# Binder substitutions against a Thermoflavifilum LTXXQ motif family protein

Target, an LTXXQ motif family protein from Thermoflavifilum: MRRSYLCLFFLVLAATQVNFTRLKAQNNARALQRIEALKIAYISQRLNLTPEEAEKFWPIYNQYEQEMNAARQQHRQQQLNAQHLASATDAQVNEALNDELAYEQQLVDIRKKYRQQFERVLPPRKVALLFVAEREFTNQLINQLKERQQRRRLQQKP

Starting minibinder: EEEEFSEEEEEALDKISDHIIDYVYNKLKGSAFDYSAIELAKFVINNLDKIVKYYNLEEEVEILEEDFEDEEELLLAILLAFLFRFRRRFR

Predicted complex (target, then binder):
Amino acid sequence: MRRSYLCLFFLVLAATQVNFTRLKAQNNARALQRIEALKIAYISQRLNLTPEEAEKFWPIYNQYEQEMNAARQQHRQQQLNAQHLASATDAQVNEALNDELAYEQQLVDIRKKYRQQFERVLPPRKVALLFVAEREFTNQLINQLKERQQRRRLQQKP
Amino acid sequence: EEEEFSEEEEEALDKISDHIIDYVYNKLKGSAFDYSAIELAKFVINNLDKIVKYYNLEEEVEILEEDFEDEEELLLAILLAFLFRFRRRFR
């Protein structure tokens, strides 16, 4: 009978651990989804996208991001590190350096390709604003969060 | 009485983000620049408990917890502070 109580005790502990892990994973997923949604909202607002422009723009932007991410992921699997350099010949090092430059050219080529596609559905001024918005969005979201916290604190004081 | 902007919150976020940046750089090194913002955020959030413990950031987290309504908002603030500072530090 003591063995049955120990098994029940461990089963209860395991169940509570699974519930806490699941709640934490949900909060993590929600935070990540909110970063993505806030980026989309920021770009739409910053570029002042009309409904017609947004309908045509977002599929192109999603393809652009997908290609950029795929290139980055491939490069991470092949990237030089100190351990590989220590055991590499000069010829292998030179080949790896050429591969690094080819990767940088690949990213430029993707950006040039999608600049042309963006220009088909947006005026050039809004295409330029897209690249500005991508640099600025995390800073702007942090500022918006700080402002919400400040407003919340002011509302909580008498 | 006038509501004051919280210096404690900014200092806590700055300290946490600086240590997160250090952790990311030590773990991913040069490959960190090949991650998208979402991929970096996922890496950080999966390691946040380790980072807090390793750098003794419990007091800073407690400071932030007092002013956020839930864990989701706190995680969002930490992730955004990290993403902003990481990109500026290594642009």
């Amino acid at each position: 009978m003591r063995r049955s109580y120990l098994c029940l005790f461990f089963l209860v502990l395991a169940a509570t651990q699974v519930n806490f892990t699941r709640l934490k994973a949900q909060n993590n997923a929600r935070a990540l989804q909110r970063i993505e949604a806030l980026k989309i909202a920021y770009i739409s607002q910053r570029l002042n996208l009309t409904p017609e422009e947004a309908e045509k723009f977002w599929p192109i932007y999603n393809q652009y991001e997908q290609e950029m991410n795929a290139a980055r992921q491939q490069h991470r699997q092949q990237q030089l590190n100190a351990q590989h350099l220590a055991s590499a010949t000069d010829a292998q090092v030179n080949e790896a350096l050429n591969d690094e430059l080819a990767y940088e050219q690949q990213l430029v080529d993707i950006r040039k390709k999608y600049r042309q596609q963006f220009e088909r559905v947006l005026p050039p001024r809004k295409v330029a604003l897209l690249f500005v918005a991508e640099r600025e969005f995390t800073n702007q979201l942090i500022n918006q969060l700080k402002e919400r916290q400040q407003r919340r604190r002011l509302q909580q004081k008498p | 009485e006038e509501e004051e902007f919280s210096e404690e919150e900014e200092e806590a976020l700055d300290k946490i983000s600086d240590h997160i940046i250090d952790y990311v750089y030590n773990k991913l090194k040069g490959s960190a620049f090949d991650y998208s913002a979402i991929e970096l955020a996922k890496f950080v959030i999966n390691n946040l408990d380790k980072i807090v413990k390793y750098y003794n950031l419990e007091e800073e987290v407690e400071i932030l917890e007092e002013d956020f309504e839930d864990e989701e908002e706190l995680l969002l603030a930490i992730l955004l502070a990290f993403l902003f500072r990481f990109r500026r530090r290594f642009r």

All structures and outcomes described here came from model predictions rather than experiments.

## 1. Glu3Ser, Phe5Met

Glu3Ser and Phe5Met made the binder less sticky toward the target in the prediction, and the starting design remained the incumbent. In the binder's opening loop, Glu3 had grazed target Gln150 and Phe5 had rested against target Lys146. The variant had no reliable placement, so losing the aromatic ring was only a possible cause.

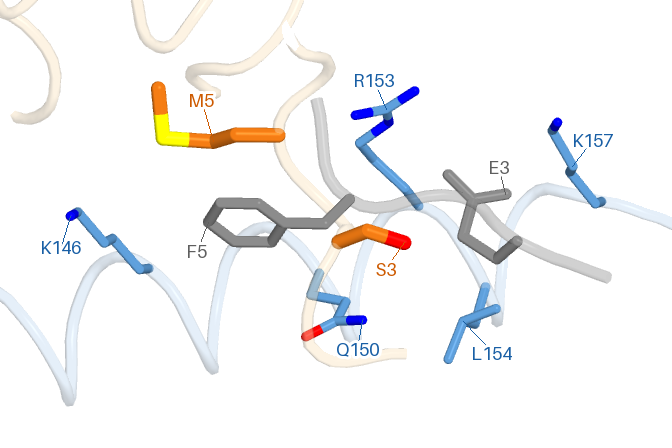
Glu3Ser and Phe5Met near target Lys146, Gln150 and Arg153, with old side chains gray, new ones orange and target residues blue. Only one of the repeated predictions is pictured each time, with dashes for its possible hydrogen bonds; the discussion ignores those that don't recur across predictions.

## 2. Glu73Leu, Leu79Asn, Leu80Asn, Phe84His

The predicted effect of these helix 5 substitutions was a large reduction in binding. Glu73 had formed salt bridges with target Arg34 and Arg148, while Leu79, Leu80 and Phe84 had covered target Ile35, Leu141 and Ile142. No credible complex emerged, plausibly because charge pairing and hydrophobic cover were removed together.

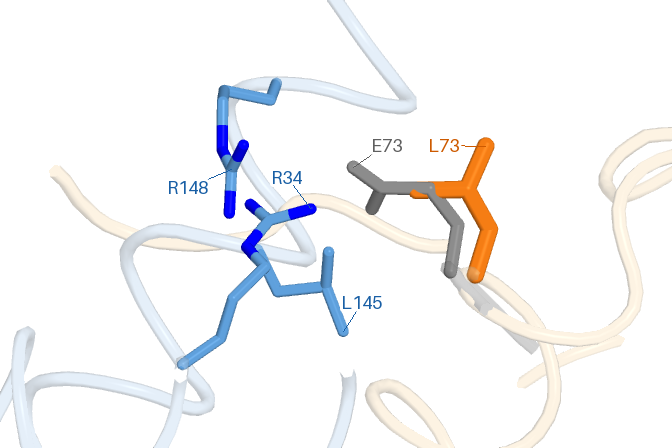
Glu73Leu with target Arg34, Leu145 and Arg148.

## 3. Glu3Ile, Glu10Gln, Ala81Pro, Phe84Gln

By the model's reckoning, this variant bound about as well as the incumbent, which was retained. Ile3 settled against target Lys146, Glu147 and Gln150, while Gln10 lost the salt bridge to target Lys146. Gln84 hydrogen-bonded to target Asn139, which Phe84 had simply leaned on, and Pro81, like alanine, only brushed target Ile142. Binder Ala77 and Leu79 lost hydrophobic contacts, so gains and losses may have cancelled.

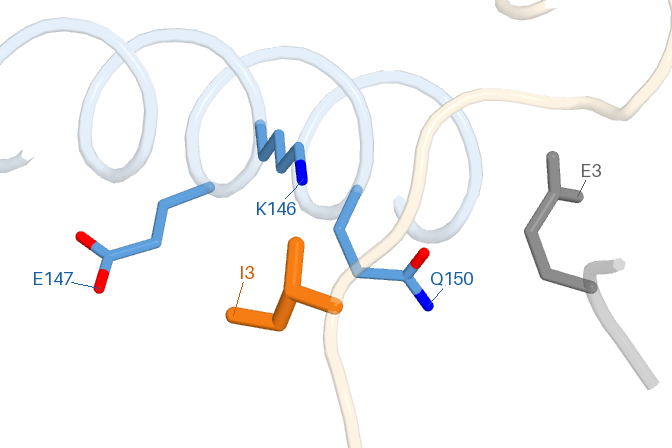
Glu3Ile with target Lys146, Glu147 and Gln150.

## 4. Glu3Asn, Glu39Tyr, Glu72Asp, Leu75Ile

Following these substitutions, the target was predicted to be bound far worse than by the incumbent. Binder Glu39 and Glu72 had paired with target Arg76 and Arg34, respectively, and Leu75 had lain against target Asn27 and Asn28. Removing one acid and shortening another may have broken those pairs, but the placement was too uncertain to tell.

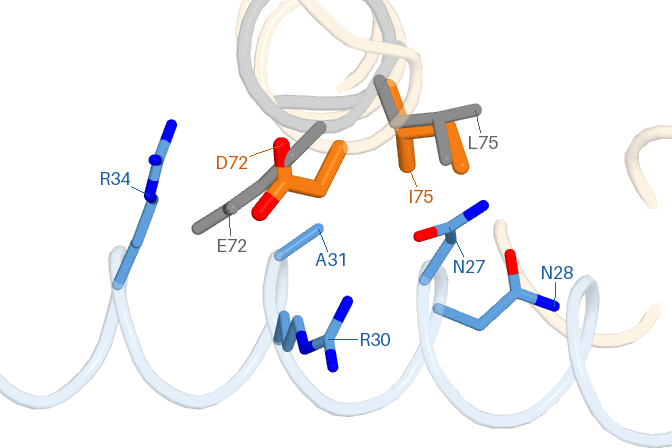
Glu72Asp and Leu75Ile with target Asn27, Asn28 and Arg34.

## 5. Glu3Asn

Glu3Asn alone made the modelled binder stickier, and this design became the incumbent. Where Glu3 had skimmed target Gln150, Asn3 nestled against target Lys146 and Glu147, and binder Glu9 gained a hydrogen bond to target Gln149. A neutral side chain may have sat more easily beside the acidic Glu147. The result also pointed to the other substitutions as the source of design 4's loss.

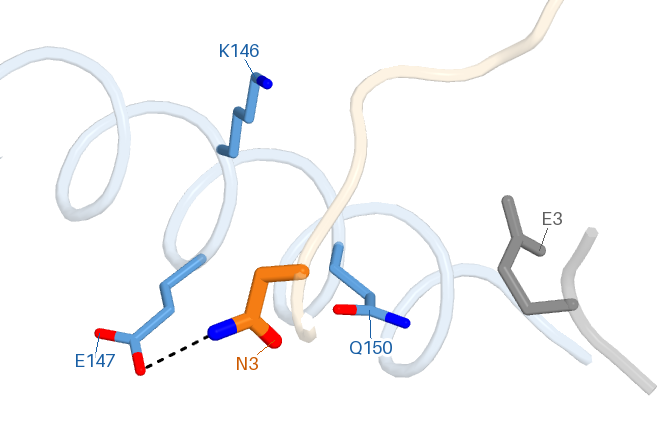
Glu3Asn with target Lys146, Glu147 and Gln150.

## 6. Glu4Gly

The computed effect of Glu4Gly on binding was about neutral, and it was not kept. Gly4 preserved the hydrogen bond to target Arg153, which used the binder's backbone and needed no side chain. The contacts just gained by binder Asn3 and Glu9 disappeared, without evident cost.

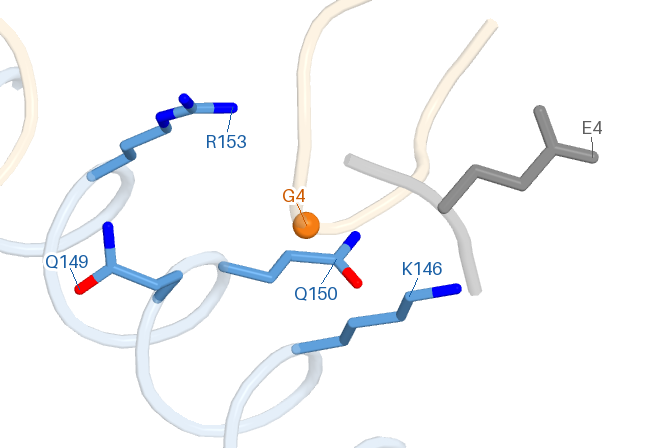
Glu4Gly with target Gln149, Gln150 and Arg153.

## 7. Ile45Phe, Asp49Asn, Leu80Tyr, Leu83Pro

The model judged this variant a far weaker binder than the incumbent. In helix 3, Ile45 had touched target Asn28 and Asp49 had paired with target Lys24. In helix 5, Leu80 and Leu83 had covered target Leu141, Ile142 and Thr138. With no dependable structure, added bulk, lost charge and a helix-breaking proline all remained possible explanations.

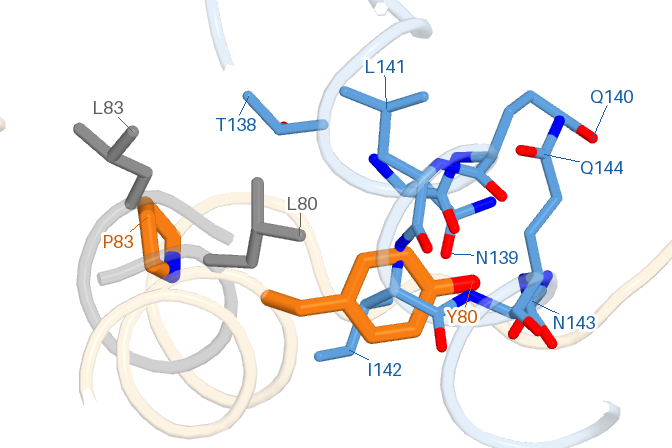
Leu80Tyr and Leu83Pro with target Thr138, Leu141 and Ile142.

## 8. Glu4Gly, Ile38Met, Ile45Val, Leu75Lys

With these substitutions, the target was expected to be bound better, and the design became the incumbent. Lys75 hydrogen-bonded to target Asn27 and Asn28, amides that leucine could only rest against. The smaller Val45 added a backbone hydrogen bond to target Asn28 and contact with target Leu32. Met38 kept target Ile35 and exchanged Glu36 for Leu32, a better chemical match. Glu4Gly had been neutral alone, and none of the others could be credited individually.

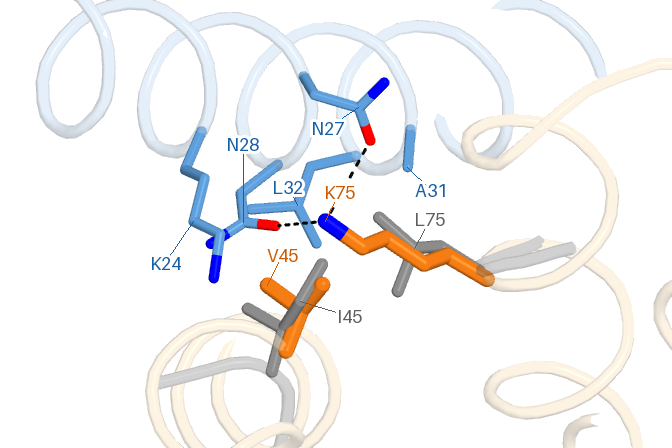
Leu75Lys and Ile45Val with target Asn27, Asn28 and Leu32.

## 9. Gly4Glu, Ser31Asp

Gly4Glu and Ser31Asp left the binder less sticky in the prediction and were discarded. Asp31, in helix 2, hydrogen-bonded to target Gln79, which serine had only grazed. However, Glu4 lost the backbone bond to target Arg153, and binder Lys75 lost its bond to target Asn27. Glutamate had supported the Arg153 bond earlier, so its loss probably depended on the surrounding substitutions.

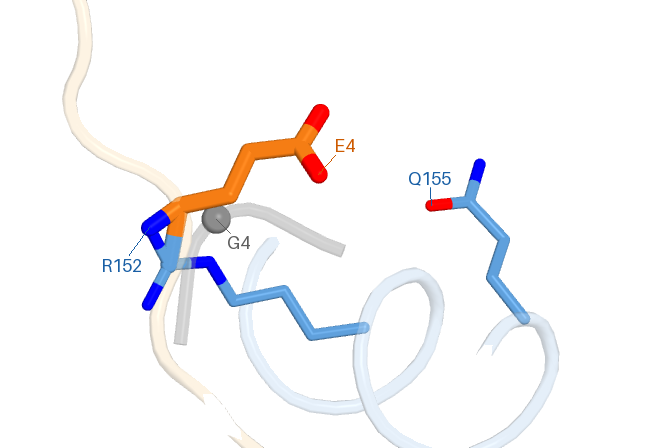
Gly4Glu with target Arg152 and Gln155.

## 10. Glu2Lys, Gly4Tyr, Val45Gln, Glu72Tyr

Judged against the incumbent, these substitutions greatly reduced predicted binding. Binder Glu2 had lacked a stable partner, but Gly4 had bonded to target Arg153, Val45 had met target Asn28 and Leu32, and Glu72 had paired with target Arg34. The variant could not be placed with confidence. As in design 4, replacing Glu72 was a plausible but unisolated cause.

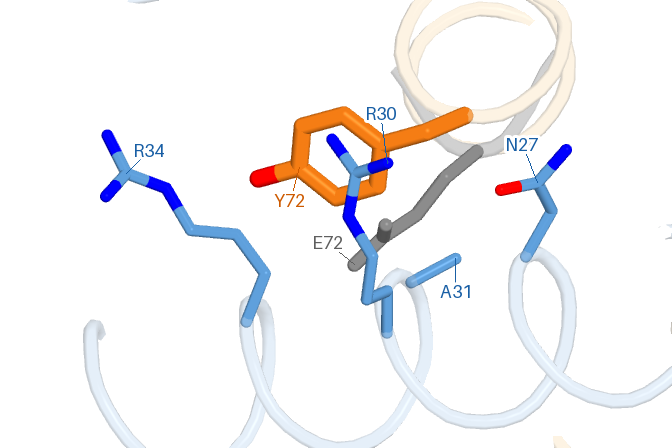
Glu72Tyr with target Arg30, Ala31 and Arg34.

## 11. Asp67Tyr

By the model's estimate, the Asp67Tyr variant was a stronger binder, and it became the incumbent. Asp67, in helix 4, had hydrogen-bonded through its backbone to target Arg152, and Tyr67 reached target Gln149 as well. Tyrosine may have positioned the backbone more favorably, although the starting aspartate had also reached both, so the contacts explained the gain only weakly.

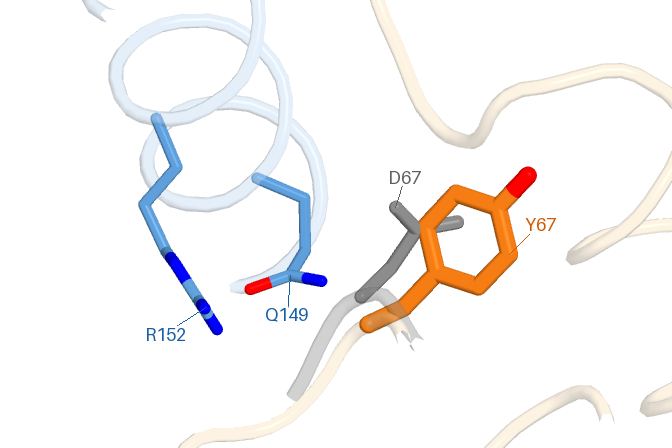
Asp67Tyr with target Gln149 and Arg152.

## 12. Glu10Phe

Following Glu10Phe, the target was predicted to be bound much worse. Glu10, in helix 1, had only just reached target Lys146, and Phe10 found no lasting partner. Binder Gly4 lost its bond to target Arg153, and Phe5 left target Ile142 and Leu145. Since glutamine had been tolerated here in design 3, the bulky ring disturbing the opening loop seemed a likelier cause than the lost charge.

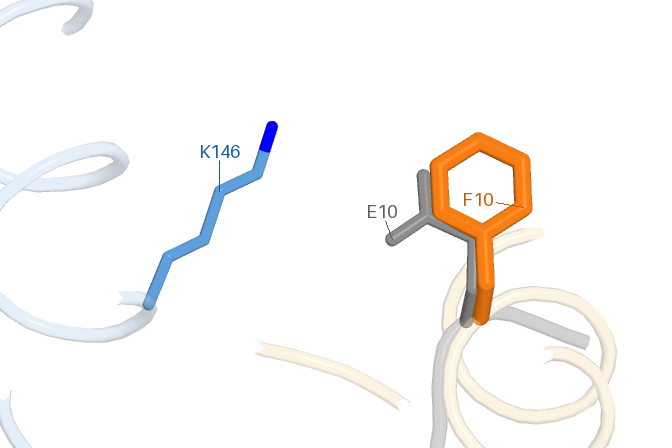
Glu10Phe with target Lys146.

## 13. Ala37Gly, Lys42Tyr

Ala37Gly and Lys42Tyr, both in helix 3, made the modelled binder less sticky and were dropped. Gly37 lost alanine's contact with target Phe137, while Tyr42 lay against target Leu32 as lysine had. Binder Asn46 gained a hydrogen bond to target Asn28, but binder Leu76, Leu80 and Leu83 each lost packing. Glycine may have loosened the helix, or tyrosine shifted the fit.

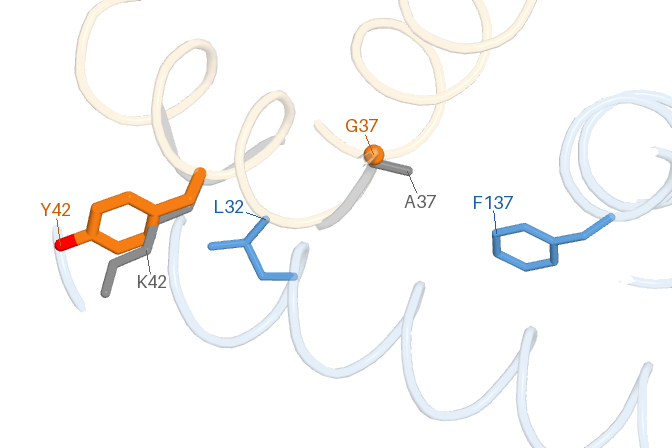
Lys42Tyr and Ala37Gly with target Leu32 and Phe137.

## 14. Ala37Lys, Leu76Val

The predicted effect of Ala37Lys with Leu76Val was an improvement, making this design the incumbent. Lys37 kept contact with target Phe137 and hydrogen-bonded to the backbone of target Glu134, as suited a long carbon chain tipped with an amine. The shorter Val76 traded target Leu38 for Ala31 while retaining Arg34 and Ile35. Binder Leu80 moved from target Ile142 to Ile35, and binder Asn46 bonded to target Asn28. Neither substitution was tested alone.

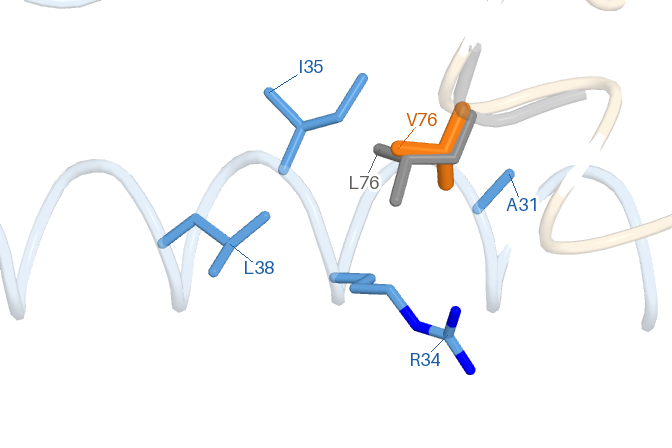
Leu76Val with target Ala31, Arg34, Ile35 and Leu38.

## 15. Glu1Ala

In the model's assessment, the Glu1Ala variant bound about as well as the incumbent, which stayed. Neither side chain engaged the target consistently, suggesting that the binder's first residue contributed little.

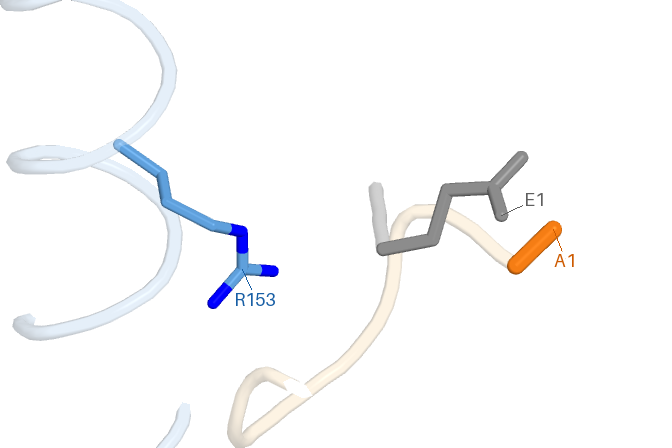
Glu1Ala with target Arg153.

## 16. Tyr35Leu

After Tyr35Leu, the target was expected to be bound worse than by the incumbent. Both side chains at this binder loop position lay against target Arg76, and binder Met38 even regained contact with target Leu32. The contacts did not explain the decline, though an aromatic ring may have suited arginine's flat, charged group better.

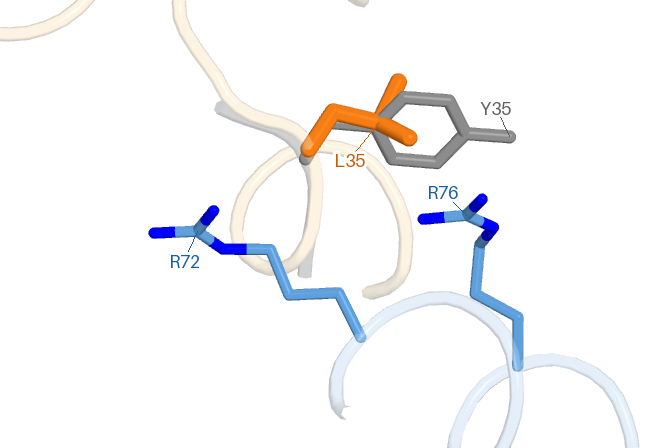
Tyr35Leu with target Arg72 and Arg76.

## What the predictions favored

Design 14 was the best overall, with a confidently modelled interface and far better predicted binding than the start. It carried Glu3Asn, Glu4Gly, Ala37Lys, Ile38Met, Ile45Val, Asp67Tyr, Leu75Lys and Leu76Val.

Final sequence: EENGFSEEEEEALDKISDHIIDYVYNKLKGSAFDYSKMELAKFVVNNLDKIVKYYNLEEEVEILEEYFEDEEELKVAILLAFLFRFRRRFR

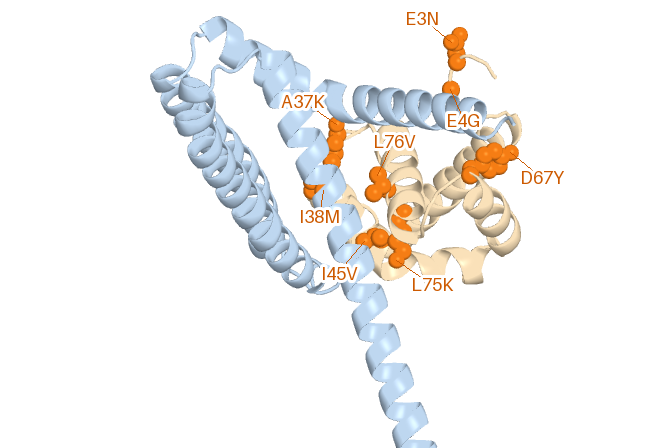
The final complex, with the target pale blue, the binder pale orange and side chains differing from the start as orange spheres.

The predictions favored acids facing the target's basic residues: binder Glu9 at Arg153, Glu39 at Arg76, Asp49 at Lys24, Glu72 at Arg30 and Arg34, and Glu69 and Glu73 around Arg148 and Arg152. They also favored nonpolar cover, with binder Met38, Val76, Leu79 and Leu80 around target Ile35, Val45 on target Leu32, and Phe5 and Phe68 on target Leu145.

Polar target groups were matched by hydrogen-bonding side chains: binder Lys75 at Asn27 and Asn28, Asp34 at His75 and Tyr103, and Lys37 at the Glu134 backbone. Single substitutions supported asparagine at binder position 3 and tyrosine at 35 and 67.

The clearest things to avoid were phenylalanine at binder position 10 and leucine at 35. Replacing binder Glu72, Glu73 or Leu80 accompanied large predicted losses, but only in combinations, so their individual importance remained an inference.